# Mutations of an antibody Fv at a mixed apolar and charged site on ribosomal protein uS10

The target is the small ribosomal subunit protein uS10 from Bacteria candidate phyla, a component of the ribosome's small subunit. The site considered here sets a mixed chemical problem. Apolar side chains (Met86, Leu89, Leu92, Ile94, Ile100, Ile102) lie among charged ones (Glu87, Arg91, Asp93, Glu101, Lys103), and they are spread over a helix, a loop and a strand, with Tyr8 on a further strand. A binder has to cover the greasy patches while leaving no charge badly matched and using the polar backbone where it is exposed.

The binder is an antibody Fv. The prefix H: marks its heavy chain and L: its light chain; residues without a prefix belong to the target. Numbering runs sequentially along each chain and follows no antibody scheme. Structures and outcomes alike are computed, plausible but untested by experiment.

Target sequence: MTSKKLDYKIKLKSYDHALLDQASKEIVKVAKKSGANVSGPVPLPTRKTIYTVNRASNVDKKSREQFEIRIHKRMILVSKSTQQTMEALTRLDIAAGVEIEIKTYDN

Starting antibody, which serves as the first reference: VH: EVKLQQSGAELARPGTSVKLSCKASGYDFTNYEMQWIKQRPGQGLEWIGAVVPIFDLTRFSQKFKGKATLTADKSSSTAYMQLSSLSSEDSAVYFCARDLGDIITKLRDTMGYWGQGTSVTVSA VL: DIVMTQSQKFMSTSIGDRVSITCKASQNIKNYLAWYQQKPGQSPKLLIYSATNRNTGVPDRFIGSESGTDFTLTISNMQSEDLADYFCQQGRSNPLAFGAGTKLELK

Here is the predicted structure of the unmutated complex.
Amino acid sequence: MTSKKLDYKIKLKSYDHALLDQASKEIVKVAKKSGANVSGPVPLPTRKTIYTVNRASNVDKKSREQFEIRIHKRMILVSKSTQQTMEALTRLDIAAGVEIEIKTYDN
Amino acid sequence: EVKLQQSGAELARPGTSVKLSCKASGYDFTNYEMQWIKQRPGQGLEWIGAVVPIFDLTRFSQKFKGKATLTADKSSSTAYMQLSSLSSEDSAVYFCARDLGDIITKLRDTMGYWGQGTSVTVSA
Amino acid sequence: DIVMTQSQKFMSTSIGDRVSITCKASQNIKNYLAWYQQKPGQSPKLLIYSATNRNTGVPDRFIGSESGTDFTLTISNMQSEDLADYFCQQGRSNPLAFGAGTKLELK
């Protein structure tokens, strides 16, 4: 079947889960309106990153600070998408605090 | 680091075609739109069109429909623009530019990263 | 089609001065406005996106502002390296459009 490569996996990442959920809803809404099949959004494991820094003028090796960043993730599968689906997705206005990765599905 | 490396200068005769390339590195080529812009000597900037590599979608300024063809090779992370039926009015510097944001976020259609430009000279 | 008008083709200024470059959209473009700087023989460089936000690495002296369909790029302490062409660009609707440019010159 040479004509069915219109399936896409959309991963969303953000430090702000409210922005992430808003973005996920908009993507699902637009894809469904275009007639595509949509699965998700499915939550993915949250990535936790801890940063340790030493104060620049301090010679005491035990003096350091830690802070943490959490990266929330969602996944959306879009199948049976059409050119209308792809054009509609490119017209979305998703907040800048959300990182998007799109890959072809089932290659 | 995002880099856009454009192909070298072209000297062409009227009526022929040229194909310009823009090789991208330092980011996921498929998830960002690539824009093409024309600048004639001493003149302003003119939008030609854009390609969305993951969806293989193109859009064009009406002025350039039939003149420019935009493609993208995802495996080589390279965008191409072919200019056909060249005339002296096509003599210009042509830039590729990547959007500041990915194809879904609101920073689309703001050209954050630019190639160095390719000069095309069409001699009578 | 949206037309972007930069009414001043040339502006004379002095080092240290406050300079304002204007750009008018022929219809409402919300904040989908960018400013670019271009020096001779170089590619354009993004200065301001979304009408008011400085791009990474752009000095604080570059200030973008908007009022309706009128947009302004202000340089608040003009430096010799700021002598360049400046273009506005709308990203609201196709076709994308640039202003004709404004060239800053020394008096």
């Amino acid at each position: 079947m040479t004509s069915k490569k219109l399936d896409y996996k959309i991963k969303l990442k953000s430090y702000d889960h409210a922005l992430l959920d808003q973005a996920s809803k908009e993507i699902v809404k637009v894809a469904k309106k275009s007639g595509a099949n949509v699965s998700g959004p499915v939550p993915l494991p949250t990535r936790k990153t801890i940063y340790t820094v030493n104060r620049a003028s301090n010679v005491d090796k035990k003096s350091r600070e830690q802070f943490e960043i959490r990266i929330h993730k969602r996944m959306i599968l879009v199948s049976k998408s059409t050119q209308q689906t792809m054009e509609a997705l490119t017209r979305l206005d998703i907040a800048a605090g959300v990182e998007i990765e799109i890959k072809t599905y089932d290659n | 680091e995002v880099k856009l490396q454009q192909s070298g200068a072209e000297l062409a005769r009227p009526g022929t075609s040229v194909k310009l390339s823009c090789k991208a590195s330092g980011y996921d080529f498929t998830n960002y739109e690539m824009q093409w812009i024309k600048q004639r000597p001493g003149q302003g900037l003119e939008w030609i069109g854009a390609v969305v590599p993951i969806f293989d979608l193109t859009r064009f300024s009406q002025k350039f429909k039939g003149k420019a063809t935009l493609t993208a090779d995802k495996s080589s992370s390279t965008a191409y623009m072919q200019l056909s039926s060249l005339s002296s009015e096509d003599s210009a510097v042509y830039f590729c530019a990547r959007d500041l944001g990915d194809i879904i976020t609101k920073l689309r259609d703001t050209m954050g990263y630019w190639g160095q430009g390719t000069s095309v000279t069409v001699s009578a | 089609d949206i037309v972007m008008t930069q009414s001043q083709k040339f502006m004379s200024t002095s080092i240290g001065d406050r300079v304002s470059i204007t750009c008018k959209a022929s219809q409402n473009i919300k904040n989908y406005l960018a400013w670019y700087q271009q020096k001779p023989g170089q590619s354009p460089k993004l200065l301001i996106y979304s009408a008011t936000n400085r791009n990474t690495g752009v000095p604080d002296r570059f200030i973008g502002s908007e009022s309706g369909t009128d947009f302004t790029l202000t340089i608040s302490n003009m430096q010799s390296e700021d002598l360049a062409d400046y273009f506005c660009q709308q990203g609201r609707s196709n076709p994308l459009a640039f202003g004709a440019g404004t060239k800053l010159e020394l008096k």

## 1. H:p.Val52Thr

This mutation is in CDR-H2. In the reference, H:Val52 only grazes target Thr90. The design scores below the reference, which stays unchanged. The model does not settle on a placement for the new threonine, so its contacts cannot be read. Threonine is close to valine in size but more polar, and that polarity probably suits this position less well.

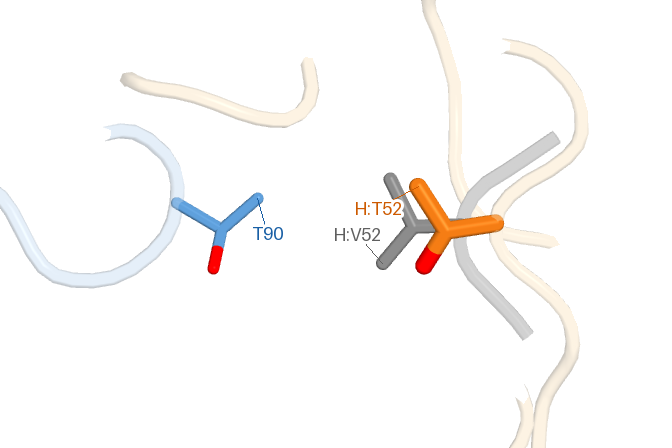
Close-up of H:p.Val52Thr near target Thr90, with the old side chain in gray, the new one in orange and the target in blue. Dashes in these pictures mark polar contacts in a single prediction; the text counts only contacts that most of the models share.

## 2. H:p.Asp56Gly

H:Asp56, also in CDR-H2, makes no lasting contact with the target. Replacing it with glycine gives a design that scores far below the reference, so the aspartate is kept. No reliable pose emerges, and the contacts do not explain the size of the drop. Glycine is the most flexible residue, so a less well-held loop is one possible cause.

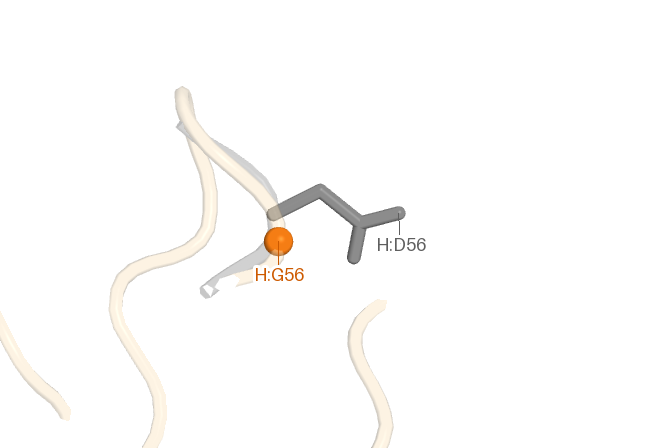
Close-up of H:p.Asp56Gly, where no target residue is close enough to be drawn.

## 3. H:p.Phe55Ile with H:p.Asp102Asn

Two mutations arrive together. H:Phe55 in CDR-H2 lies against target Tyr8, Met86 and Thr90. H:Asp102 in CDR-H3 packs against Ile100 and hydrogen-bonds to its backbone. The pair scores below the reference and is not carried forward. Neither new residue is placed with confidence. Isoleucine stays apolar but lacks the aromatic ring, while asparagine loses the negative charge; either change could contribute, and this design cannot separate them.

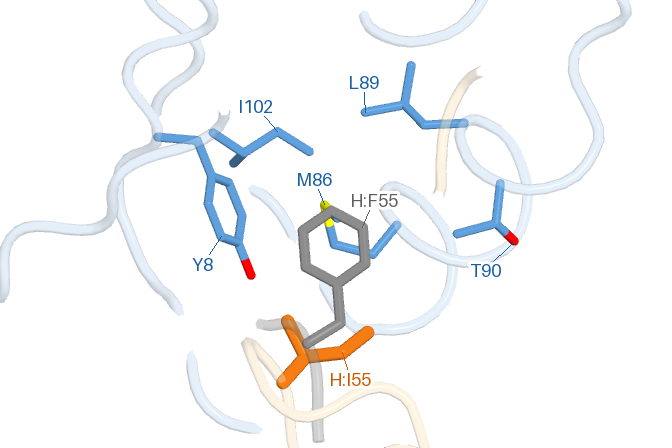
Close-up of H:p.Phe55Ile with target Tyr8, Met86, Leu89, Thr90 and Ile102.

## 4. L:p.Tyr32Thr

In CDR-L1, L:Tyr32 hydrogen-bonds to the side chain of target Asp93. With threonine in its place, the design scores level with the reference, which is retained. The threonine holds no stable contact with the target, and H:Asp102 also loses its hydrogen bond to the backbone of Ile100. Since the score hardly moves, the tyrosine's hydrogen bond probably counts for little in this prediction.

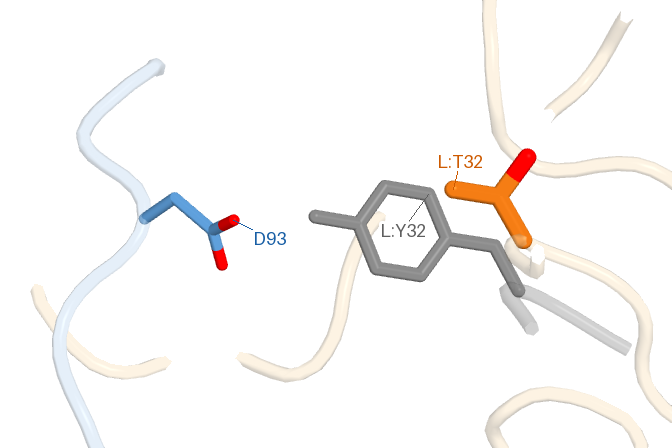
Close-up of L:p.Tyr32Thr beside target Asp93.

## 5. L:p.Tyr32Asp

The same light-chain position is changed again, now to aspartate, with the same hydrogen bond to target Asp93 at stake. This design scores below the reference, and L:Tyr32 remains. The model gives no dependable position for the new side chain. A negative charge facing the negative Asp93 is likely to be repelled, a penalty that the neutral threonine of the previous design would not pay.

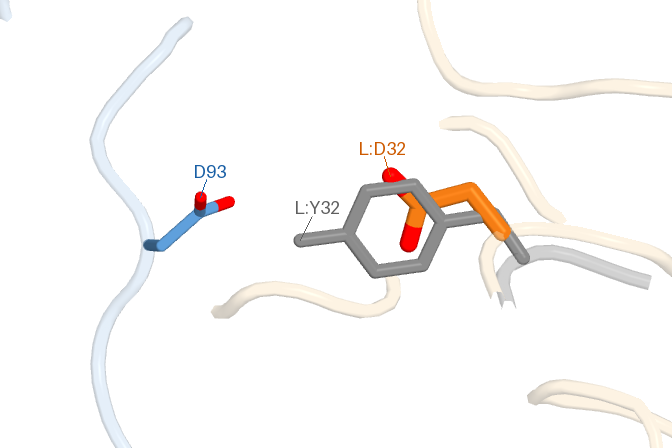
Close-up of L:p.Tyr32Asp beside target Asp93.

## 6. L:p.Pro95Ser

L:Pro95 is in CDR-L3 and has no steady contact with the target. Changed to serine, it yields a design that scores above the reference and becomes the new one, so L:Ser95 is carried forward. The serine does not touch the target consistently either. The contacts therefore offer no explanation; an indirect effect through the loop is possible, as serine is less rigid than proline.

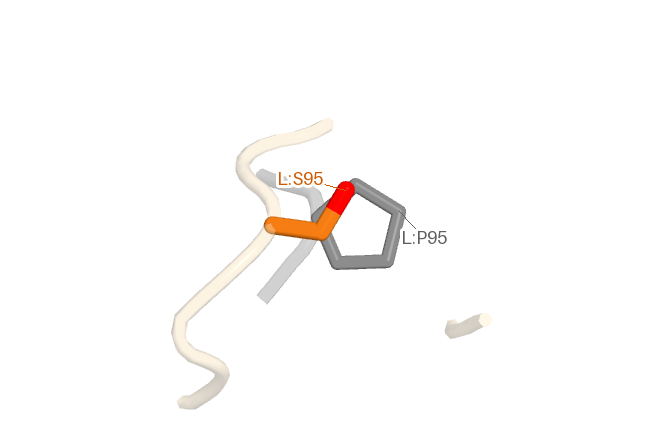
Close-up of L:p.Pro95Ser, where no target residue is close enough to be drawn.

## 7. H:p.Asn31Lys with H:p.Arg108Gly

H:Asn31 in CDR-H1 packs against target Glu101 and Ile102 and hydrogen-bonds to the backbone of Ile102. H:Arg108 in CDR-H3 hydrogen-bonds to the backbone of Thr90, Arg91 and Leu92, and rests against Thr90 and Arg91. Changing both at once gives a design that scores far below the reference, and neither mutation is kept. Both new residues lack a trustworthy pose. Glycine has no side chain with which to replace the arginine's hydrogen bonds, which probably hurts, but the share due to lysine remains unknown.

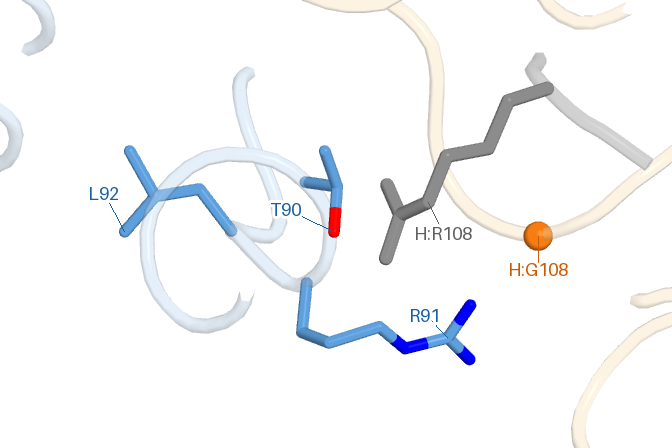
Close-up of H:p.Arg108Gly, laid onto the earlier design's pose, with target Thr90, Arg91 and Leu92.

## 8. H:p.Leu57Arg

H:Leu57, in CDR-H2, sits against the target helix at Gln83, Met86 and Glu87. The arginine design scores far below the reference, and the leucine stays. Its side chain cannot be placed reliably. Arginine could in principle attract Glu87, yet it is long and charged where a compact apolar residue had covered Met86, and this is the likelier source of the loss.

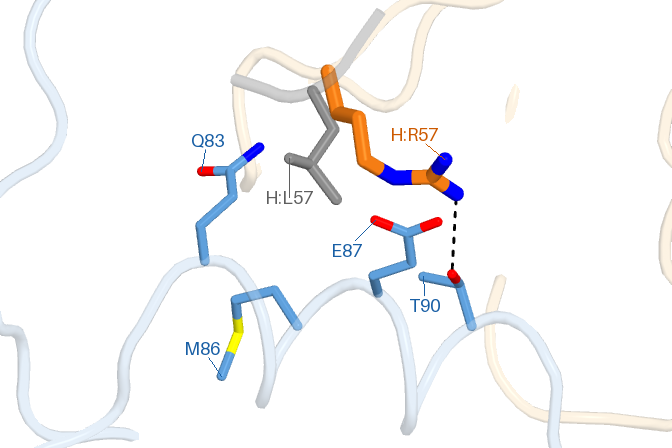
Close-up of H:p.Leu57Arg with target Gln83, Met86, Glu87 and Thr90.

## 9. H:p.Asn31Val with H:p.Leu57Val

Both positions have been met before: H:Asn31 contacts Glu101 and Ile102, including the latter's backbone, and H:Leu57 covers Gln83, Met86 and Glu87. With valine at each, the design scores far below the reference, which does not change. Neither valine has a well-defined pose. Valine cannot form the asparagine's side-chain hydrogen bond, and it is smaller than leucine; both losses may matter, and they are not separated here.

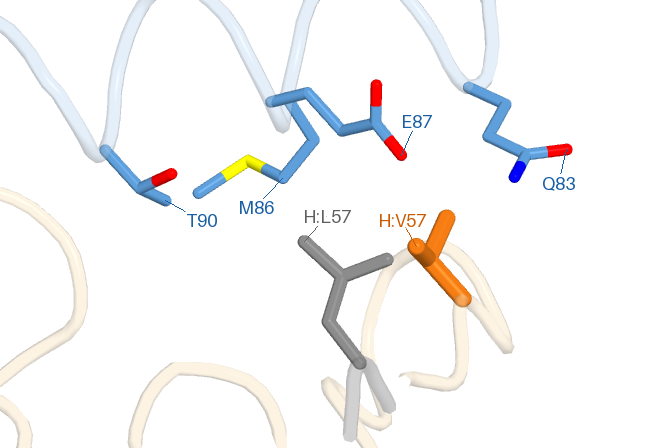
Close-up of H:p.Leu57Val with target Gln83, Met86, Glu87 and Thr90.

## 10. H:p.Phe55Ser with H:p.Ile104Val

In the current reference, H:Phe55 lies against Tyr8, Met86, Thr90 and Ile102. H:Ile104, in CDR-H3, is surrounded by Leu92, Ile94, Ile100 and Ile102. Changed together, they give a design that scores far below the reference, and both original residues remain. The model is unsure where either replacement goes. Serine is small and polar, and valine is slightly smaller than isoleucine, so apolar cover is probably lost, though how much at each position is unclear.

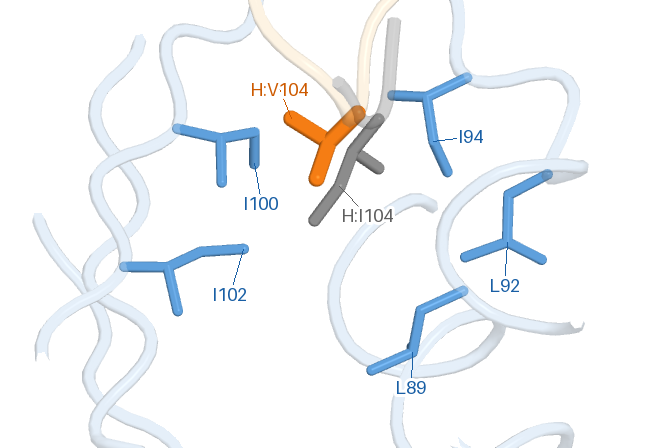
Close-up of H:p.Ile104Val, laid onto the earlier design's pose, with target Leu89, Leu92, Ile94, Ile100 and Ile102.

## 11. H:p.Asp28Gly with H:p.Ile103Ser

H:Asp28 in CDR-H1 has a divided role: it sits near the like-charged Glu101 but forms a salt bridge with Lys103. H:Ile103 in CDR-H3 packs against Ile102. The double mutant scores far below the reference and is set aside. No firm contacts can be assigned to the new residues. Glycine removes the charge that pairs with Lys103, and serine removes apolar bulk; the result does not show which matters more.

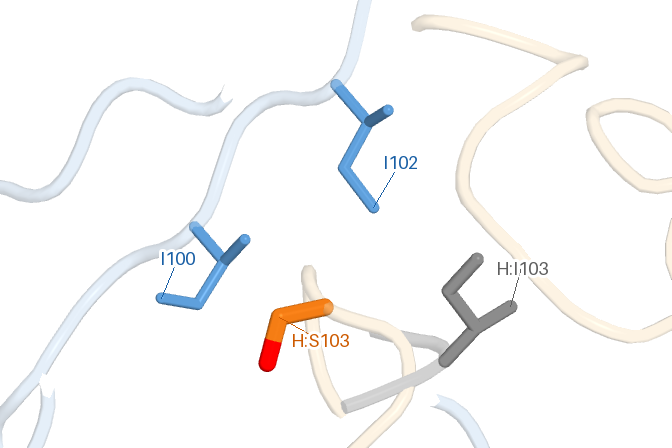
Close-up of H:p.Ile103Ser, laid onto the earlier design's pose, with target Ile100 and Ile102.

## 12. H:p.Ile103Thr

Here H:Ile103, which packs against Ile102, is changed alone. The threonine design scores above the reference and replaces it, so H:Thr103 joins L:Ser95. The new side chain makes only a light contact with Thr90. Elsewhere, H:Phe55 gains Leu89, while H:Asn31 no longer packs on Ile102, H:Ile104 no longer packs on Ile94, and H:Arg108 loses its hydrogen bond to the backbone of Arg91. More contacts go than come, so they do not account for the gain.

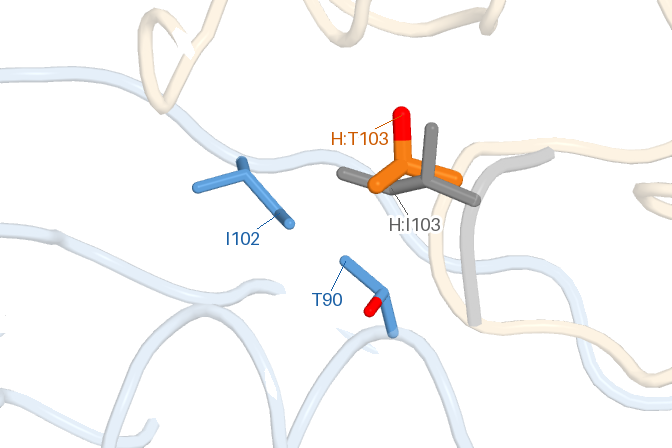
Close-up of H:p.Ile103Thr with target Thr90 and Ile102.

## 13. H:p.Ile104Phe

H:Ile104 now packs against Leu92, Ile100 and Ile102. Phenylalanine in its place gives a design that scores far below the reference, and the isoleucine is kept. The aromatic ring receives no confident position. As phenylalanine is also apolar, polarity is not the issue; its larger size is probably hard to fit among these neighbors.

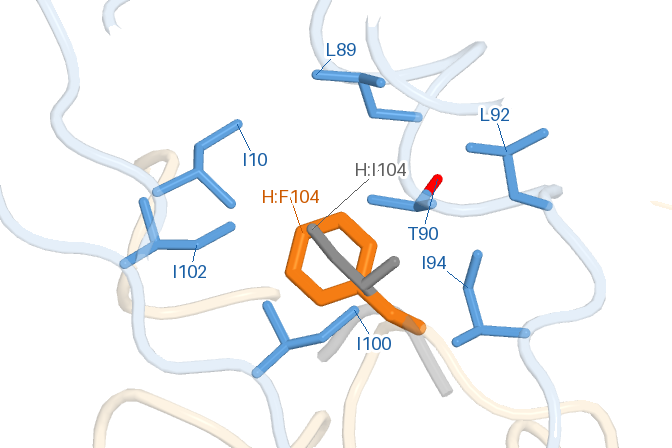
Close-up of H:p.Ile104Phe with target Ile10, Leu89, Thr90, Leu92, Ile94, Ile100 and Ile102.

## 14. H:p.Ile54Leu

H:Ile54, in CDR-H2, packs against Tyr8 and Ile102. Its replacement by leucine scores far below the reference, so it is not adopted. The leucine's placement is uncertain. The two side chains match in size and apolar character, and the contacts do not explain so large a fall; the different branching may be responsible.

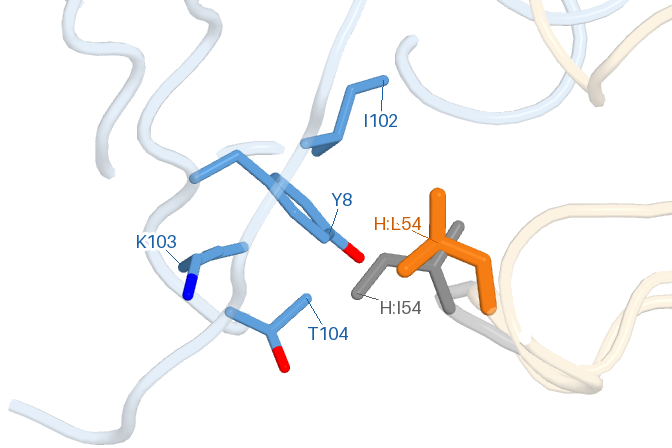
Close-up of H:p.Ile54Leu with target Tyr8, Ile102, Lys103 and Thr104.

## 15. H:p.Leu57Gln

H:Leu57 still covers Gln83, Met86 and Glu87 when it is exchanged for glutamine. This design, too, scores far below the reference, and the leucine remains. The glutamine has no dependable pose. It is similar in length to leucine but polar, so the loss probably reflects a need for apolar character against Met86.

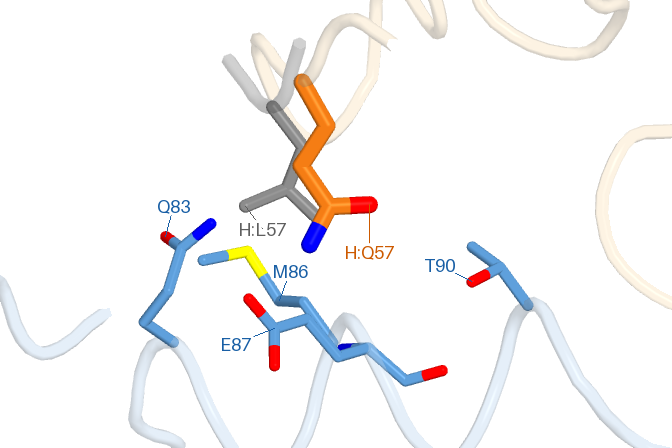
Close-up of H:p.Leu57Gln with target Gln83, Met86, Glu87 and Thr90.

## 16. H:p.Asp102Pro with L:p.Asn94Arg

H:Asp102 packs against Ile100 and hydrogen-bonds to its backbone, while L:Asn94 in CDR-L3 just reaches Arg91. The combined design scores above the reference and takes its place, carrying both mutations forward. H:Pro102 touches Ile100 only lightly, but L:Arg94 hydrogen-bonds to the backbone of Thr90. H:Asn31 packs on Ile102 again, and H:Ile104 regains Ile94, with a backbone-to-backbone hydrogen bond as well. In exchange, H:Ile104 gives up Ile102, and L:Lys30 loses a salt bridge with Asp93. The arginine's new hydrogen bond may help, but the two mutations are not tested apart.

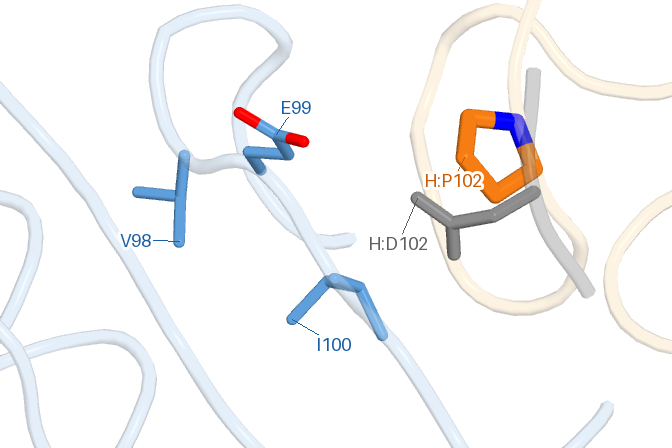
Close-up of H:p.Asp102Pro with target Val98, Glu99 and Ile100.

## The final design

The last reference is the overall best. It carries H:p.Asp102Pro, H:p.Ile103Thr, L:p.Asn94Arg and L:p.Pro95Ser, and it scores far above the starting antibody, with a confidently predicted interface.

Final antibody: VH: EVKLQQSGAELARPGTSVKLSCKASGYDFTNYEMQWIKQRPGQGLEWIGAVVPIFDLTRFSQKFKGKATLTADKSSSTAYMQLSSLSSEDSAVYFCARDLGPTITKLRDTMGYWGQGTSVTVSA VL: DIVMTQSQKFMSTSIGDRVSITCKASQNIKNYLAWYQQKPGQSPKLLIYSATNRNTGVPDRFIGSESGTDFTLTISNMQSEDLADYFCQQGRSRSLAFGAGTKLELK

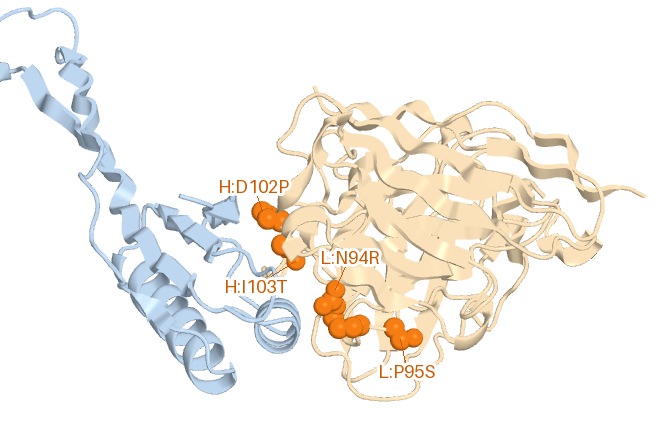
The whole final complex, with the target in pale blue, the binder in pale orange and the side chains that differ from the start as orange spheres.

## What this target wants from a binder

The predictions favor an apolar CDR-H2 against Tyr8 and the helix. H:Leu57 has the clearest case: arginine and glutamine each fail alone, and valine fails in a pair, so a leucine-sized apolar side chain looks best over Met86. H:Ile54 tolerates not even leucine. H:Phe55 appears to need its aromatic bulk, although both of its replacements were tested alongside another mutation.

In CDR-H3, H:Ile104 fills the apolar pocket lined by Leu92, Ile94 and Ile100. Phenylalanine seems too large there, and valine is doubtful, having been tried only in a pair. Next to it, threonine is favored over isoleucine at position 103; serine fared badly only in company with H:p.Asp28Gly. Proline at 102 is acceptable together with L:Arg94, but its own effect is unknown.

Polar side chains seem most useful where they reach the target's backbone: H:Asn31 at Ile102, and H:Arg108 and L:Arg94 at Thr90. The support is indirect, since each was changed only in combination. Near Asp93, the predictions advise against a negative charge, while neutral residues at L:32 are tolerated.

Finally, direct contact is not everything. H:Asp56 and L:Pro95 do not hold the target, yet changing the first costs much and changing the second helps. A binder for this site is best served by keeping its apolar core intact, avoiding polar or ill-sized replacements there, and testing loop positions one at a time.